# Substitutions in a helical minibinder against a DUF659 domain

The starting design was a 94-residue helical minibinder modelled against a DUF659 domain-containing protein from Glomeromycetes.

Target sequence: MYLPQIFENHLTQLKLMFESKPVAITMDETTDDCARSVVNTLFHFRTNTKLVSVDFLIQVNNSTIGSTLLTILTKYNIPFSLPRLFISDSAAYMKKCFHEVLKPVMPQLIHAPCCAHILNLIG

Starting binder: MSKLEISKKKVIEMVEKVREELSVPNVEEHMFLVMDLMELVKGEDAQKINMVMVDLYLLGVYAVENGDYSEEIMSDLEEMFNELIELVENAEEN

Backbone model:
């Protein structure tokens, strides 16, 4: 009973934080020792950097990464006009995701390499 | 002049142009980011350049979208961002 209410308040706060603002999106994939793929998605604008989703994916490829991000954007009510930067490593599937999945629906989006994760800005 | 030195000079000129175009409100935040970016470009610190260029780019986009600056700055912002990416890549090659 209380967990859904706390989760709902957190979600509402995140939606308000990024409402009507340009946003940089970082997606970082890691594989744990149990061979599970974990995808961390962060939103960033000015002083606000927030981990908005942690997704466990059975397969990590351009399609699953792309659909994951689009689902997250829809969940947080982020219009596809607001993302300006997609930040990831230079893996082939990330570049393919950007060109084949994200750019067609977010023409203003720019893919930026990340030599340091945006997490270094949390502090 | 080497490729890296040409790239540095070009980035510095672009950052100063963007700074002048964004100089009106919230000057302190822009000045802090520009000063940090200039020092990082001189030191070729690719990791920290990446961190600062994202903030400067998004702040510029936000200011334009709020009507604080003219839409004409958008091409300069994008060009600056692309030159910063190139500089980071050139710095990482060694």
């Amino acid at each position: 009973m209380y967990l859904p209410q706390i989760f709902e308040n957190h979600l509402t706060q995140l939606k308000l934080m990024f409402e009507s603002k340009p946003v940089a999106i970082t997606m970082d994939e890691t594989t744990d020792d149990c061979a599970r793929s974990v995808v961390n998605t962060l939103f960033h604008f000015r002083t606000n950097t927030k981990l908005v989703s942690v997704d466990f994916l059975i397969q990590v490829n351009n399609s699953t990464i792309g659909s994951t991000l689009l689902t997250i954007l829809t969940k947080y009510n982020i219009p596809f006009s607001l993302p300006r930067l997609f930040i990831s490593d230079s893996a082939a599937y990330m570049k393919k995701c950007f060109h084949e999945v994200l750019k067609p629906v977010m023409p203003q989006l720019i893919h930026a390499p990340c030599c340091a994760h945006i997490l270094n800005l949390i502090g | 002049m080497s490729k890296l030195e040409i790239s540095k000079k070009k980035v510095i000129e672009m950052v100063e142009k963007v700074r002048e175009e964004l100089s009106v409100p919230n000057v302190e935040e822009h000045m802090f980011l520009v000063m940090d970016l200039m020092e990082l470009v001189k030191g070729e610190d690719a990791q920290k350049i990446n961190m600062v260029m994202v903030d400067l780019y998004l702040l510029g986009v936000y200011a334009v979208e709020n009507g604080d600056y003219s839409e004409e700055i958008m091409s300069d912002l994008e060009e600056m961002f692309n030159e910063l990416i190139e500089l980071v890549e050139n710095a990482e090659e060694n």

The binder's helix 3 lay across a largely hydrophobic patch of strands and loops. At its center, Leu58 nestled among the target's Pro22, Val23, Ala24, His44, Phe45, Arg84 and Leu85, with the binder's Val54, Tyr57, Val61 and Tyr62 close by. The binder's Asp55 hydrogen-bonded to the target's His44, while its Glu29 and Glu65 formed salt bridges with the target's Arg46 and Arg84, respectively. Helix 4 covered the target's Ile110, Ala112 and Pro113.

Every structure and effect described here came from computational prediction, not experiment. Substitutions are all in the binder, and each mutant was compared with the parent sequence, meaning the best design up to that point.

## 1. Val88Ala

Val88Ala was flagged for a possible loss of predicted affinity. Val88, in helix 4, had no stable contact with the target, yet the alanine mutant could not be placed with confidence. The contacts did not explain this, though valine may have supported the binder's own fold.

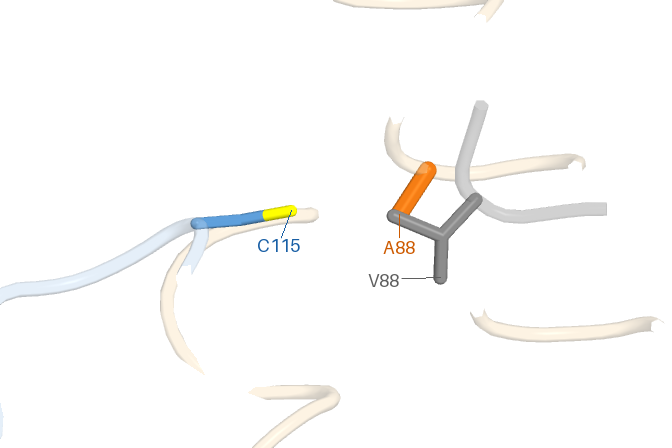
Val88Ala near the target's Cys115, with the old side chain in gray, the new one in orange and target residues in blue. The close-ups each come from a single predicted structure, whose polar contacts are dashed; the text goes by what most predictions agree on, which may be fewer bonds.

## 2. Leu58Phe

Leu58Phe was predicted to be a setback. Leucine had filled the central site around the target's Val23, His44, Phe45 and Leu85, and with phenylalanine no reliable binding mode emerged. Both are hydrophobic, so the larger, rigid ring was probably a poor fit for the space.

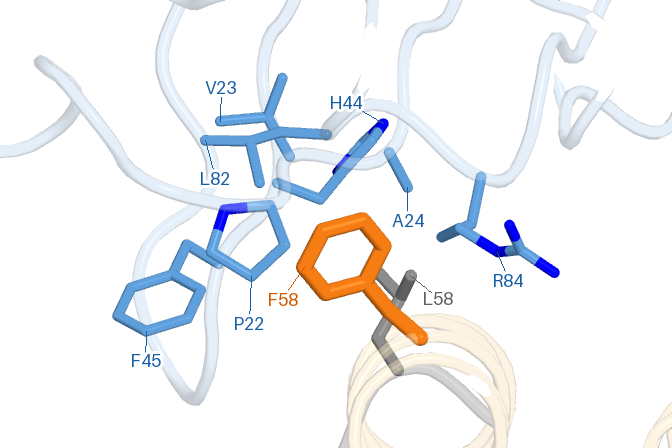
Leu58Phe with the target's Pro22, Val23, Ala24, His44, Phe45 and Arg84.

## 3. Val61Ser

After Val61Ser, the binder was expected to bind more loosely. Valine in helix 3 had rested against the target's Pro22 and Arg84, whereas the mutant's placement was uncertain. Small, polar serine presumably could not cover the proline ring and the arginine's hydrocarbon stem.

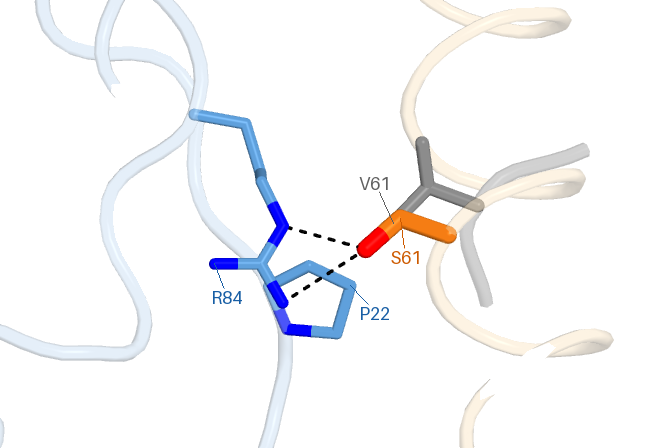
Val61Ser beside the target's Pro22 and Arg84.

## 4. Glu92Asp

Relative to the parent sequence, Glu92Asp left the predicted association about the same. Glu92, in the C-terminal tail, only grazed the target's Cys115, and the shorter aspartate lost even that. The contact evidently mattered little.

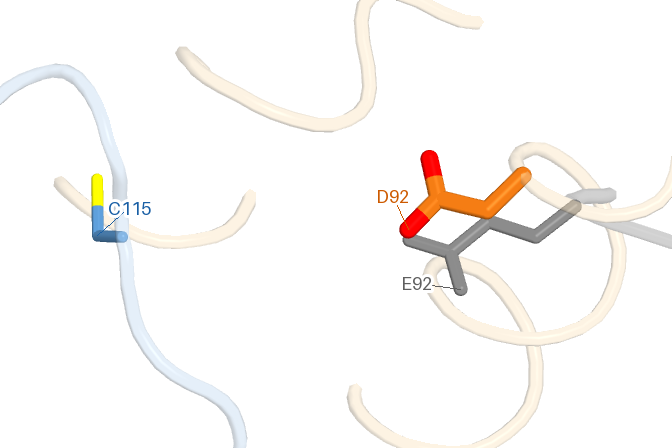
Glu92Asp near the target's Cys115.

## 5. Asp55Trp

Asp55Trp drew a flag for a possible drop in modelled affinity. Aspartate had hydrogen-bonded from helix 3 to the target's His44, and the tryptophan mutant found no dependable position on the target. Either the lost bond or the indole's bulk could have been responsible.

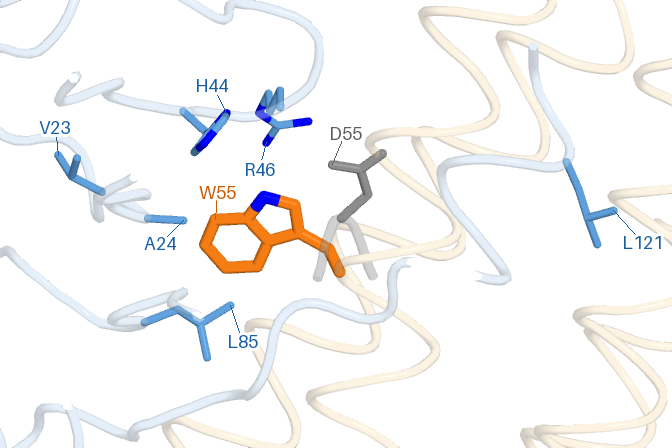
Asp55Trp with the target's Val23, Ala24, His44, Arg46, Leu85 and Leu121.

## 6. Leu59Arg

Leu59Arg was likely a step backward for predicted binding. Leucine had lain along the target's Arg46, and with arginine the modelled complex became unreliable. Replacing a compact hydrophobic neighbor with a long, positively charged one plausibly brought repulsion.

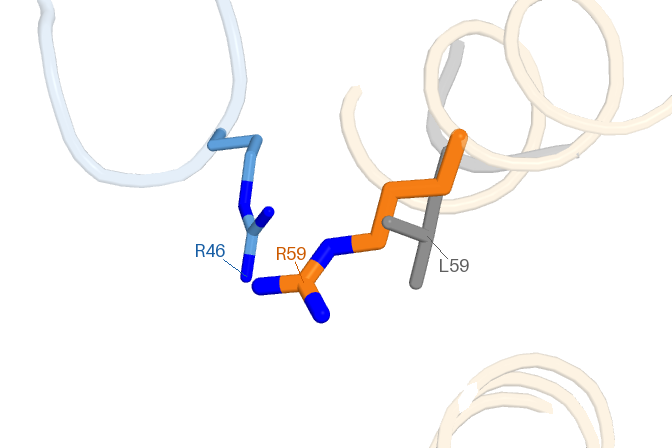
Leu59Arg beside the target's Arg46.

## 7. Ile85Thr

With Ile85Thr, the binder was predicted to hold less tightly. Isoleucine in helix 4 had leaned on the target's Pro113, and the threonine mutant had no well-defined docking. In this arrangement, the smaller, more polar side chain probably covered the proline less well.

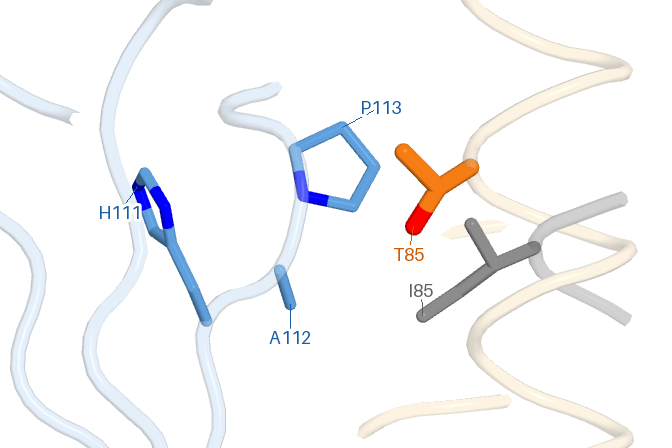
Ile85Thr with the target's His111, Ala112 and Pro113.

## 8. Asn50Phe

Compared with the parent sequence, Asn50Phe greatly strengthened the predicted association. Asparagine in helix 3 had hydrogen-bonded to the backbone of the target's Pro113. Phenylalanine instead settled against the target's Ile87, Ala112 and Cys114, and burying a ring there apparently outweighed the lost bond.

The whole binder also shifted. In helix 2, Glu28 reached the target's Ile110 and formed a salt bridge with its Lys103, while Met35 met the target's Pro113. The binder's Glu29, Val54 and Leu58 lost contact with the target's Arg46, Ile87 and Leu85, respectively. Some of the gain may therefore have come from the new seating. This mutant became the parent sequence.

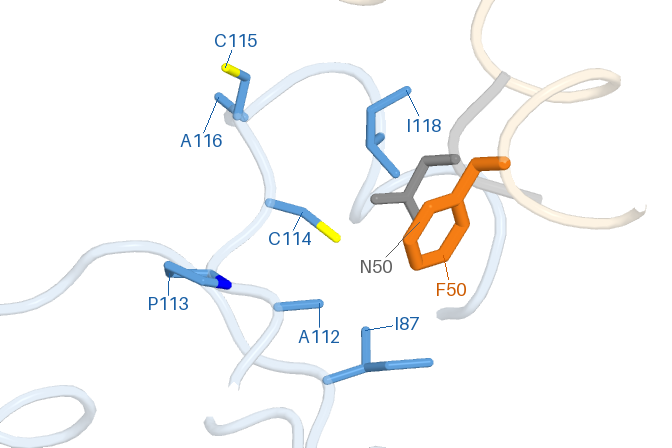
Asn50Phe with the target's Ile87, Ala112, Pro113, Cys114 and Ile118.

## 9. Glu39Asp

Glu39Asp was flagged as probably neutral for computed affinity. Neither acid held a lasting target contact from this helix 2 position. The binder's Phe50 picked up the target's Ile118, without evident benefit.

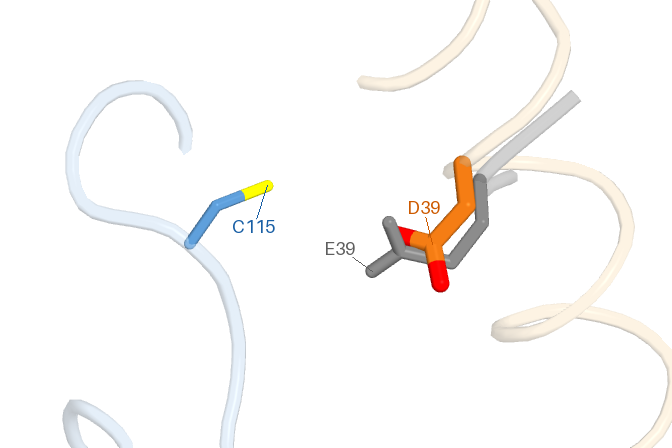
Glu39Asp near the target's Cys115.

## 10. Asp76Asn

Asp76Asn was predicted to be a wash. Aspartate in helix 4 had formed a salt bridge with the target's Arg46, which neutral asparagine only brushed. The binder's Glu28 also lost its bridge to the target's Lys103. Both pairs seemed dispensable, as salt bridges exposed to water often are.

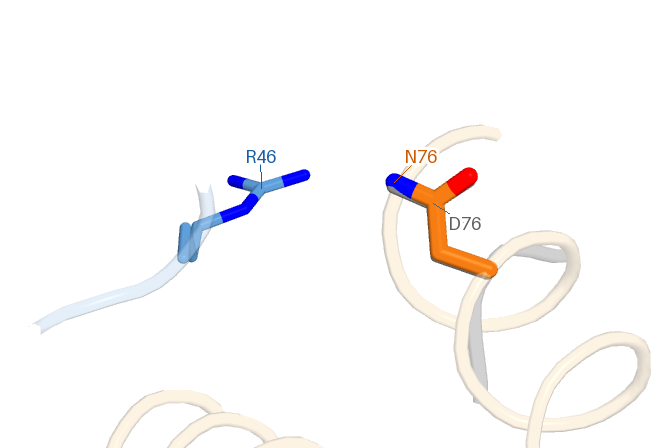
Asp76Asn beside the target's Arg46.

## 11. Phe50Leu

After Phe50Leu, the modelled binding was looser. Leucine touched the target's Pro113 and Cys115 in place of Ile87, Ala112 and Cys114. The binder's Met51 gained the target's Cys115 and Ile118, but its Gln47 and Leu58 lost the target's Leu121 and His44, respectively. Since phenylalanine beat both asparagine and leucine, the site appeared to reward the ring's size and shape as well as hydrophobicity.

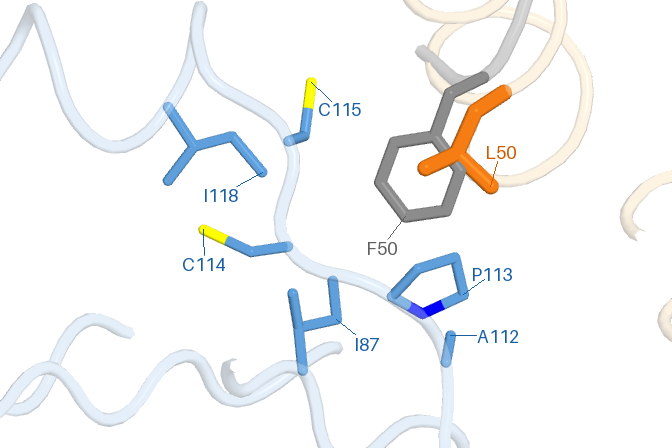
Phe50Leu with the target's Ile87, Ala112, Pro113, Cys114 and Cys115.

## 12. Phe32Asn

Against the parent sequence, Phe32Asn made no real difference to the predicted association. Neither side chain engaged the target consistently from helix 2, so at this stage there was apparently little to lose.

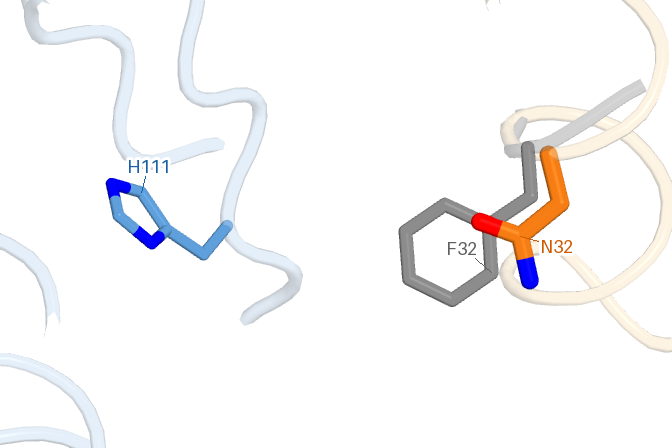
Phe32Asn near the target's His111.

## 13. Ile73Tyr

Ile73Tyr raised a flag for a large predicted affinity loss. Both residues only skimmed the target's Arg46 from helix 4, and the changes lay elsewhere. The binder's Phe50, Met35 and Glu28 lost the target's Ala112, Pro113 and Lys103, respectively, while its Met31 gained Ala112 and its Met51 gained His44. The bulky tyrosine may have disturbed the helical bundle and unsettled Phe50 from a distance.

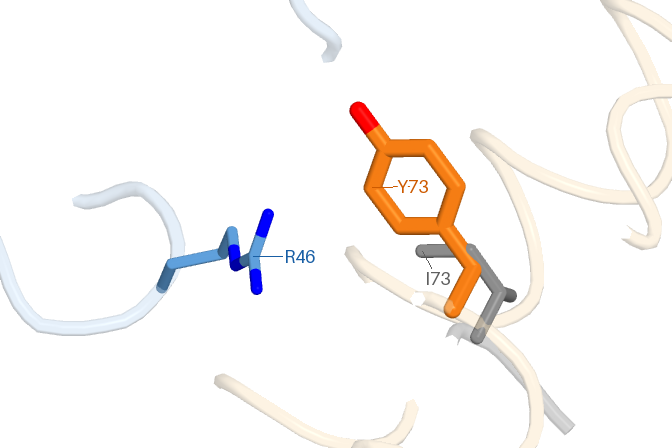
Ile73Tyr near the target's Arg46.

## 14. Leu59Trp

Leu59Trp was a likely setback for computed binding. Tryptophan kept leucine's contact with the target's Arg46 and added Phe45. The binder's Asp55 and Phe50 gained the target's Arg46 and Ile118, respectively, and the bridge from its Glu28 disappeared. Extra contact did not mean a better fit. Together with the arginine result, this suggested that position 59 preferred a medium-sized aliphatic side chain.

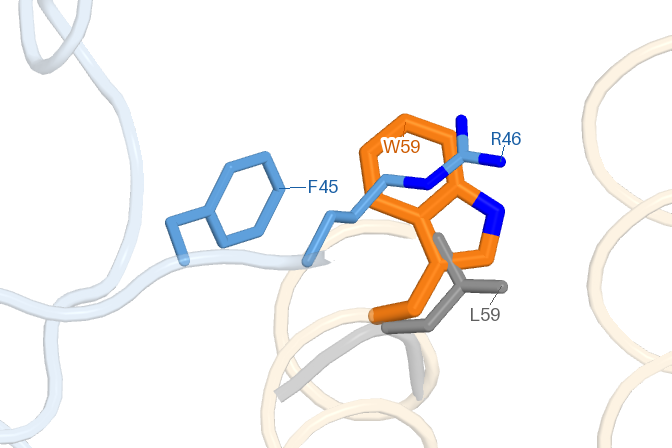
Leu59Trp with the target's Phe45 and Arg46.

## 15. Gln47Tyr

After Gln47Tyr, the binder was expected to bind much as before. Glutamine, early in helix 3, had touched the target's Leu121, and tyrosine extended this to Ile118 and Ile122. The binder's Glu28 again lost its salt bridge. Broader coverage at this edge brought no net gain.

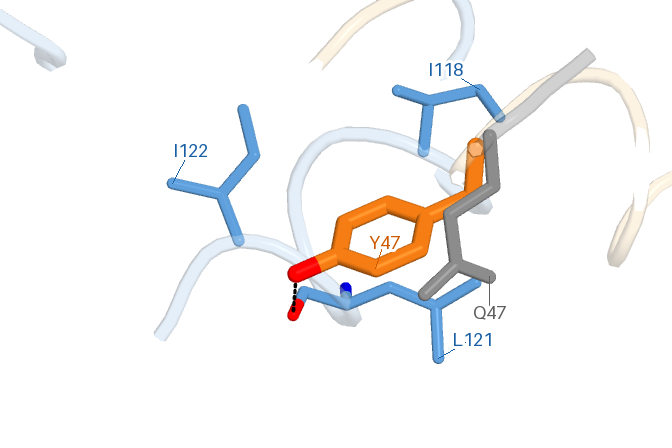
Gln47Tyr with the target's Ile118, Leu121 and Ile122.

## 16. Ile85Glu

Relative to the parent sequence, Ile85Glu strengthened the predicted association. Since the shift with Asn50Phe, the binder's position 85 had lacked a persistent target contact, and glutamate made none either. Elsewhere, the binder's Phe32 and Phe50 gained the target's Ile110 and Ile118, while its Glu28 and Met35 lost Lys103 and Pro113, respectively.

The effect was presumably indirect. Threonine had been tried while this position still covered the target's Pro113. Once freed from that role, it may have been better served by a soluble, helix-friendly residue. This mutant became the parent sequence.

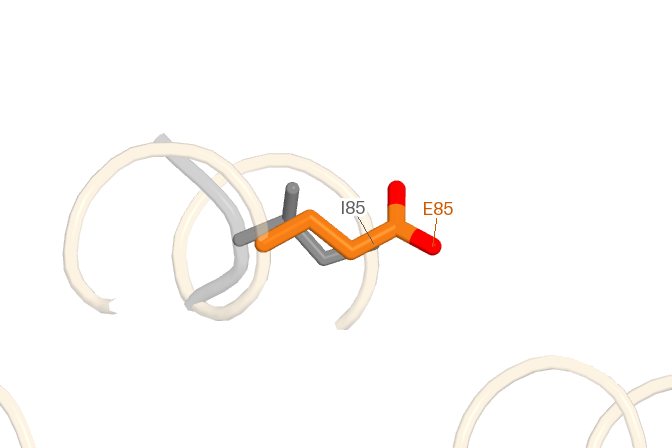
Ile85Glu, with no target residue close enough to be drawn.

## 17. Met35Ser

Met35Ser was flagged for a large drop in predicted affinity. Methionine had reached from helix 2 to the target's Ala112, and serine fell short. The binder's Phe32, Phe50 and Tyr62 also lost the target's Ile110, Ile118 and Lys21, respectively. The long hydrophobic side chain seemed to steady the interface well beyond its own contact.

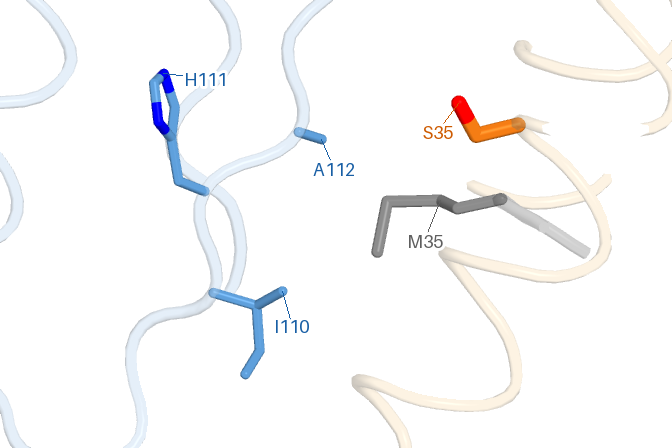
Met35Ser with the target's Ile110, His111 and Ala112.

## 18. Phe32Tyr

Phe32Tyr was predicted to be a change for the worse. Phenylalanine now lay against the target's Ile110, but tyrosine did not, and the binder's Val27 moved in there. The added hydroxyl may have suited that hydrophobic spot poorly. Asparagine had been tolerated earlier, but that was before position 32 made this contact.

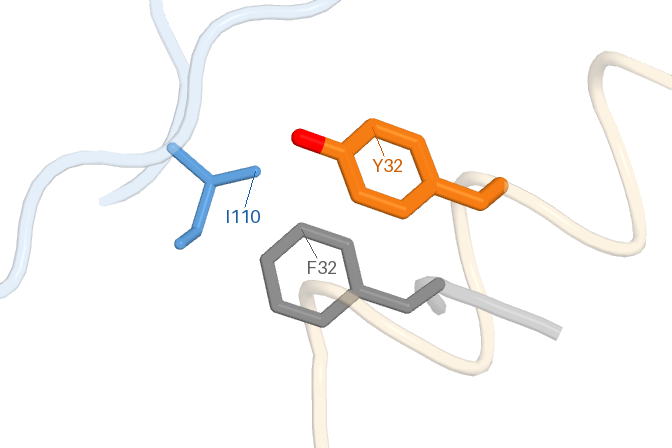
Phe32Tyr beside the target's Ile110.

## 19. Met1Pro

With Met1Pro, the predicted binding stayed essentially as it was. Neither residue engaged the target from the binder's N-terminus, where proline had little helix to disrupt.

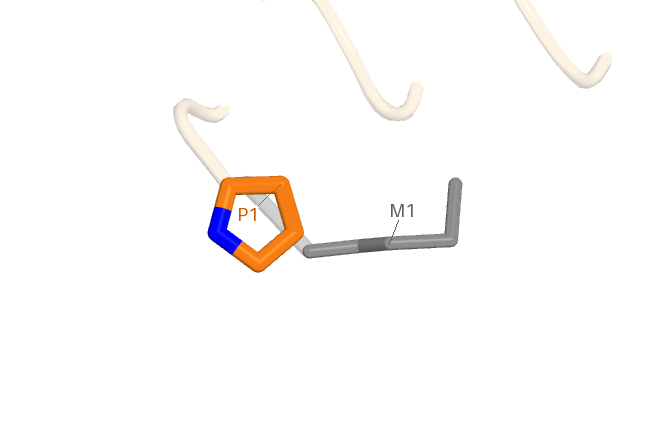
Met1Pro, with no target residue near enough to be drawn.

## The best design and what the target wants

The best design carried Asn50Phe + Ile85Glu. Its modelled interface was confident, and its predicted binding was far better than that of the starting design.

Final binder: MSKLEISKKKVIEMVEKVREELSVPNVEEHMFLVMDLMELVKGEDAQKIFMVMVDLYLLGVYAVENGDYSEEIMSDLEEMFNELEELVENAEEN

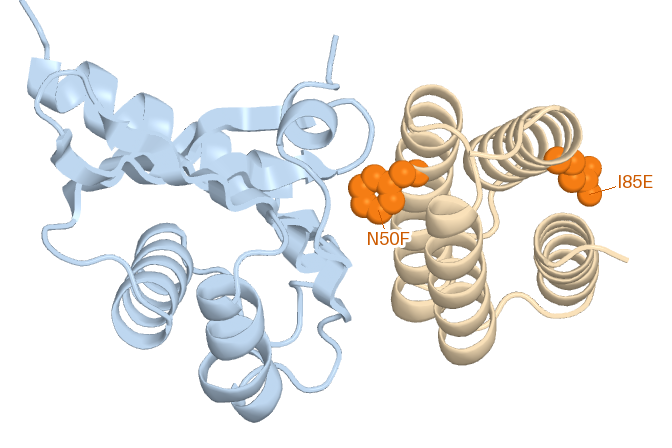
The final complex, with the target in pale blue, the binder in pale orange and the side chains that differ from the start as orange spheres.

The predictions favored a closely fitted hydrophobic face on helix 3. That meant phenylalanine at binder position 50, against the target's Ile87, Ala112, Cys114 and Ile118, and leucine at 58, against its Pro22, Val23, His44 and Phe45. They also favored the binder's Val61 over the target's Pro22 and Arg84, Leu59 beside its Arg46, and Asp55 bonded to its His44, although several of these were tested only in the starting arrangement. On helix 2, the binder's Met35 and Phe32 supplied nonpolar cover for the target's Ala112 and Ile110.

The binder's Glu65 paired with the target's Arg84, and its Glu72 and Asp76 with Arg46. Of these acids only Asp76 was tested, and its charge appeared optional. Glutamate was favored at binder position 85 once that position had left the interface.

The predictions disfavored extra bulk at binder positions 55, 58, 59 and 73, positive charge next to the target's Arg46, and small polar residues at 35 or 61. Even residues with little target contact, such as the binder's Ile73 and Val88, were not safe to change freely.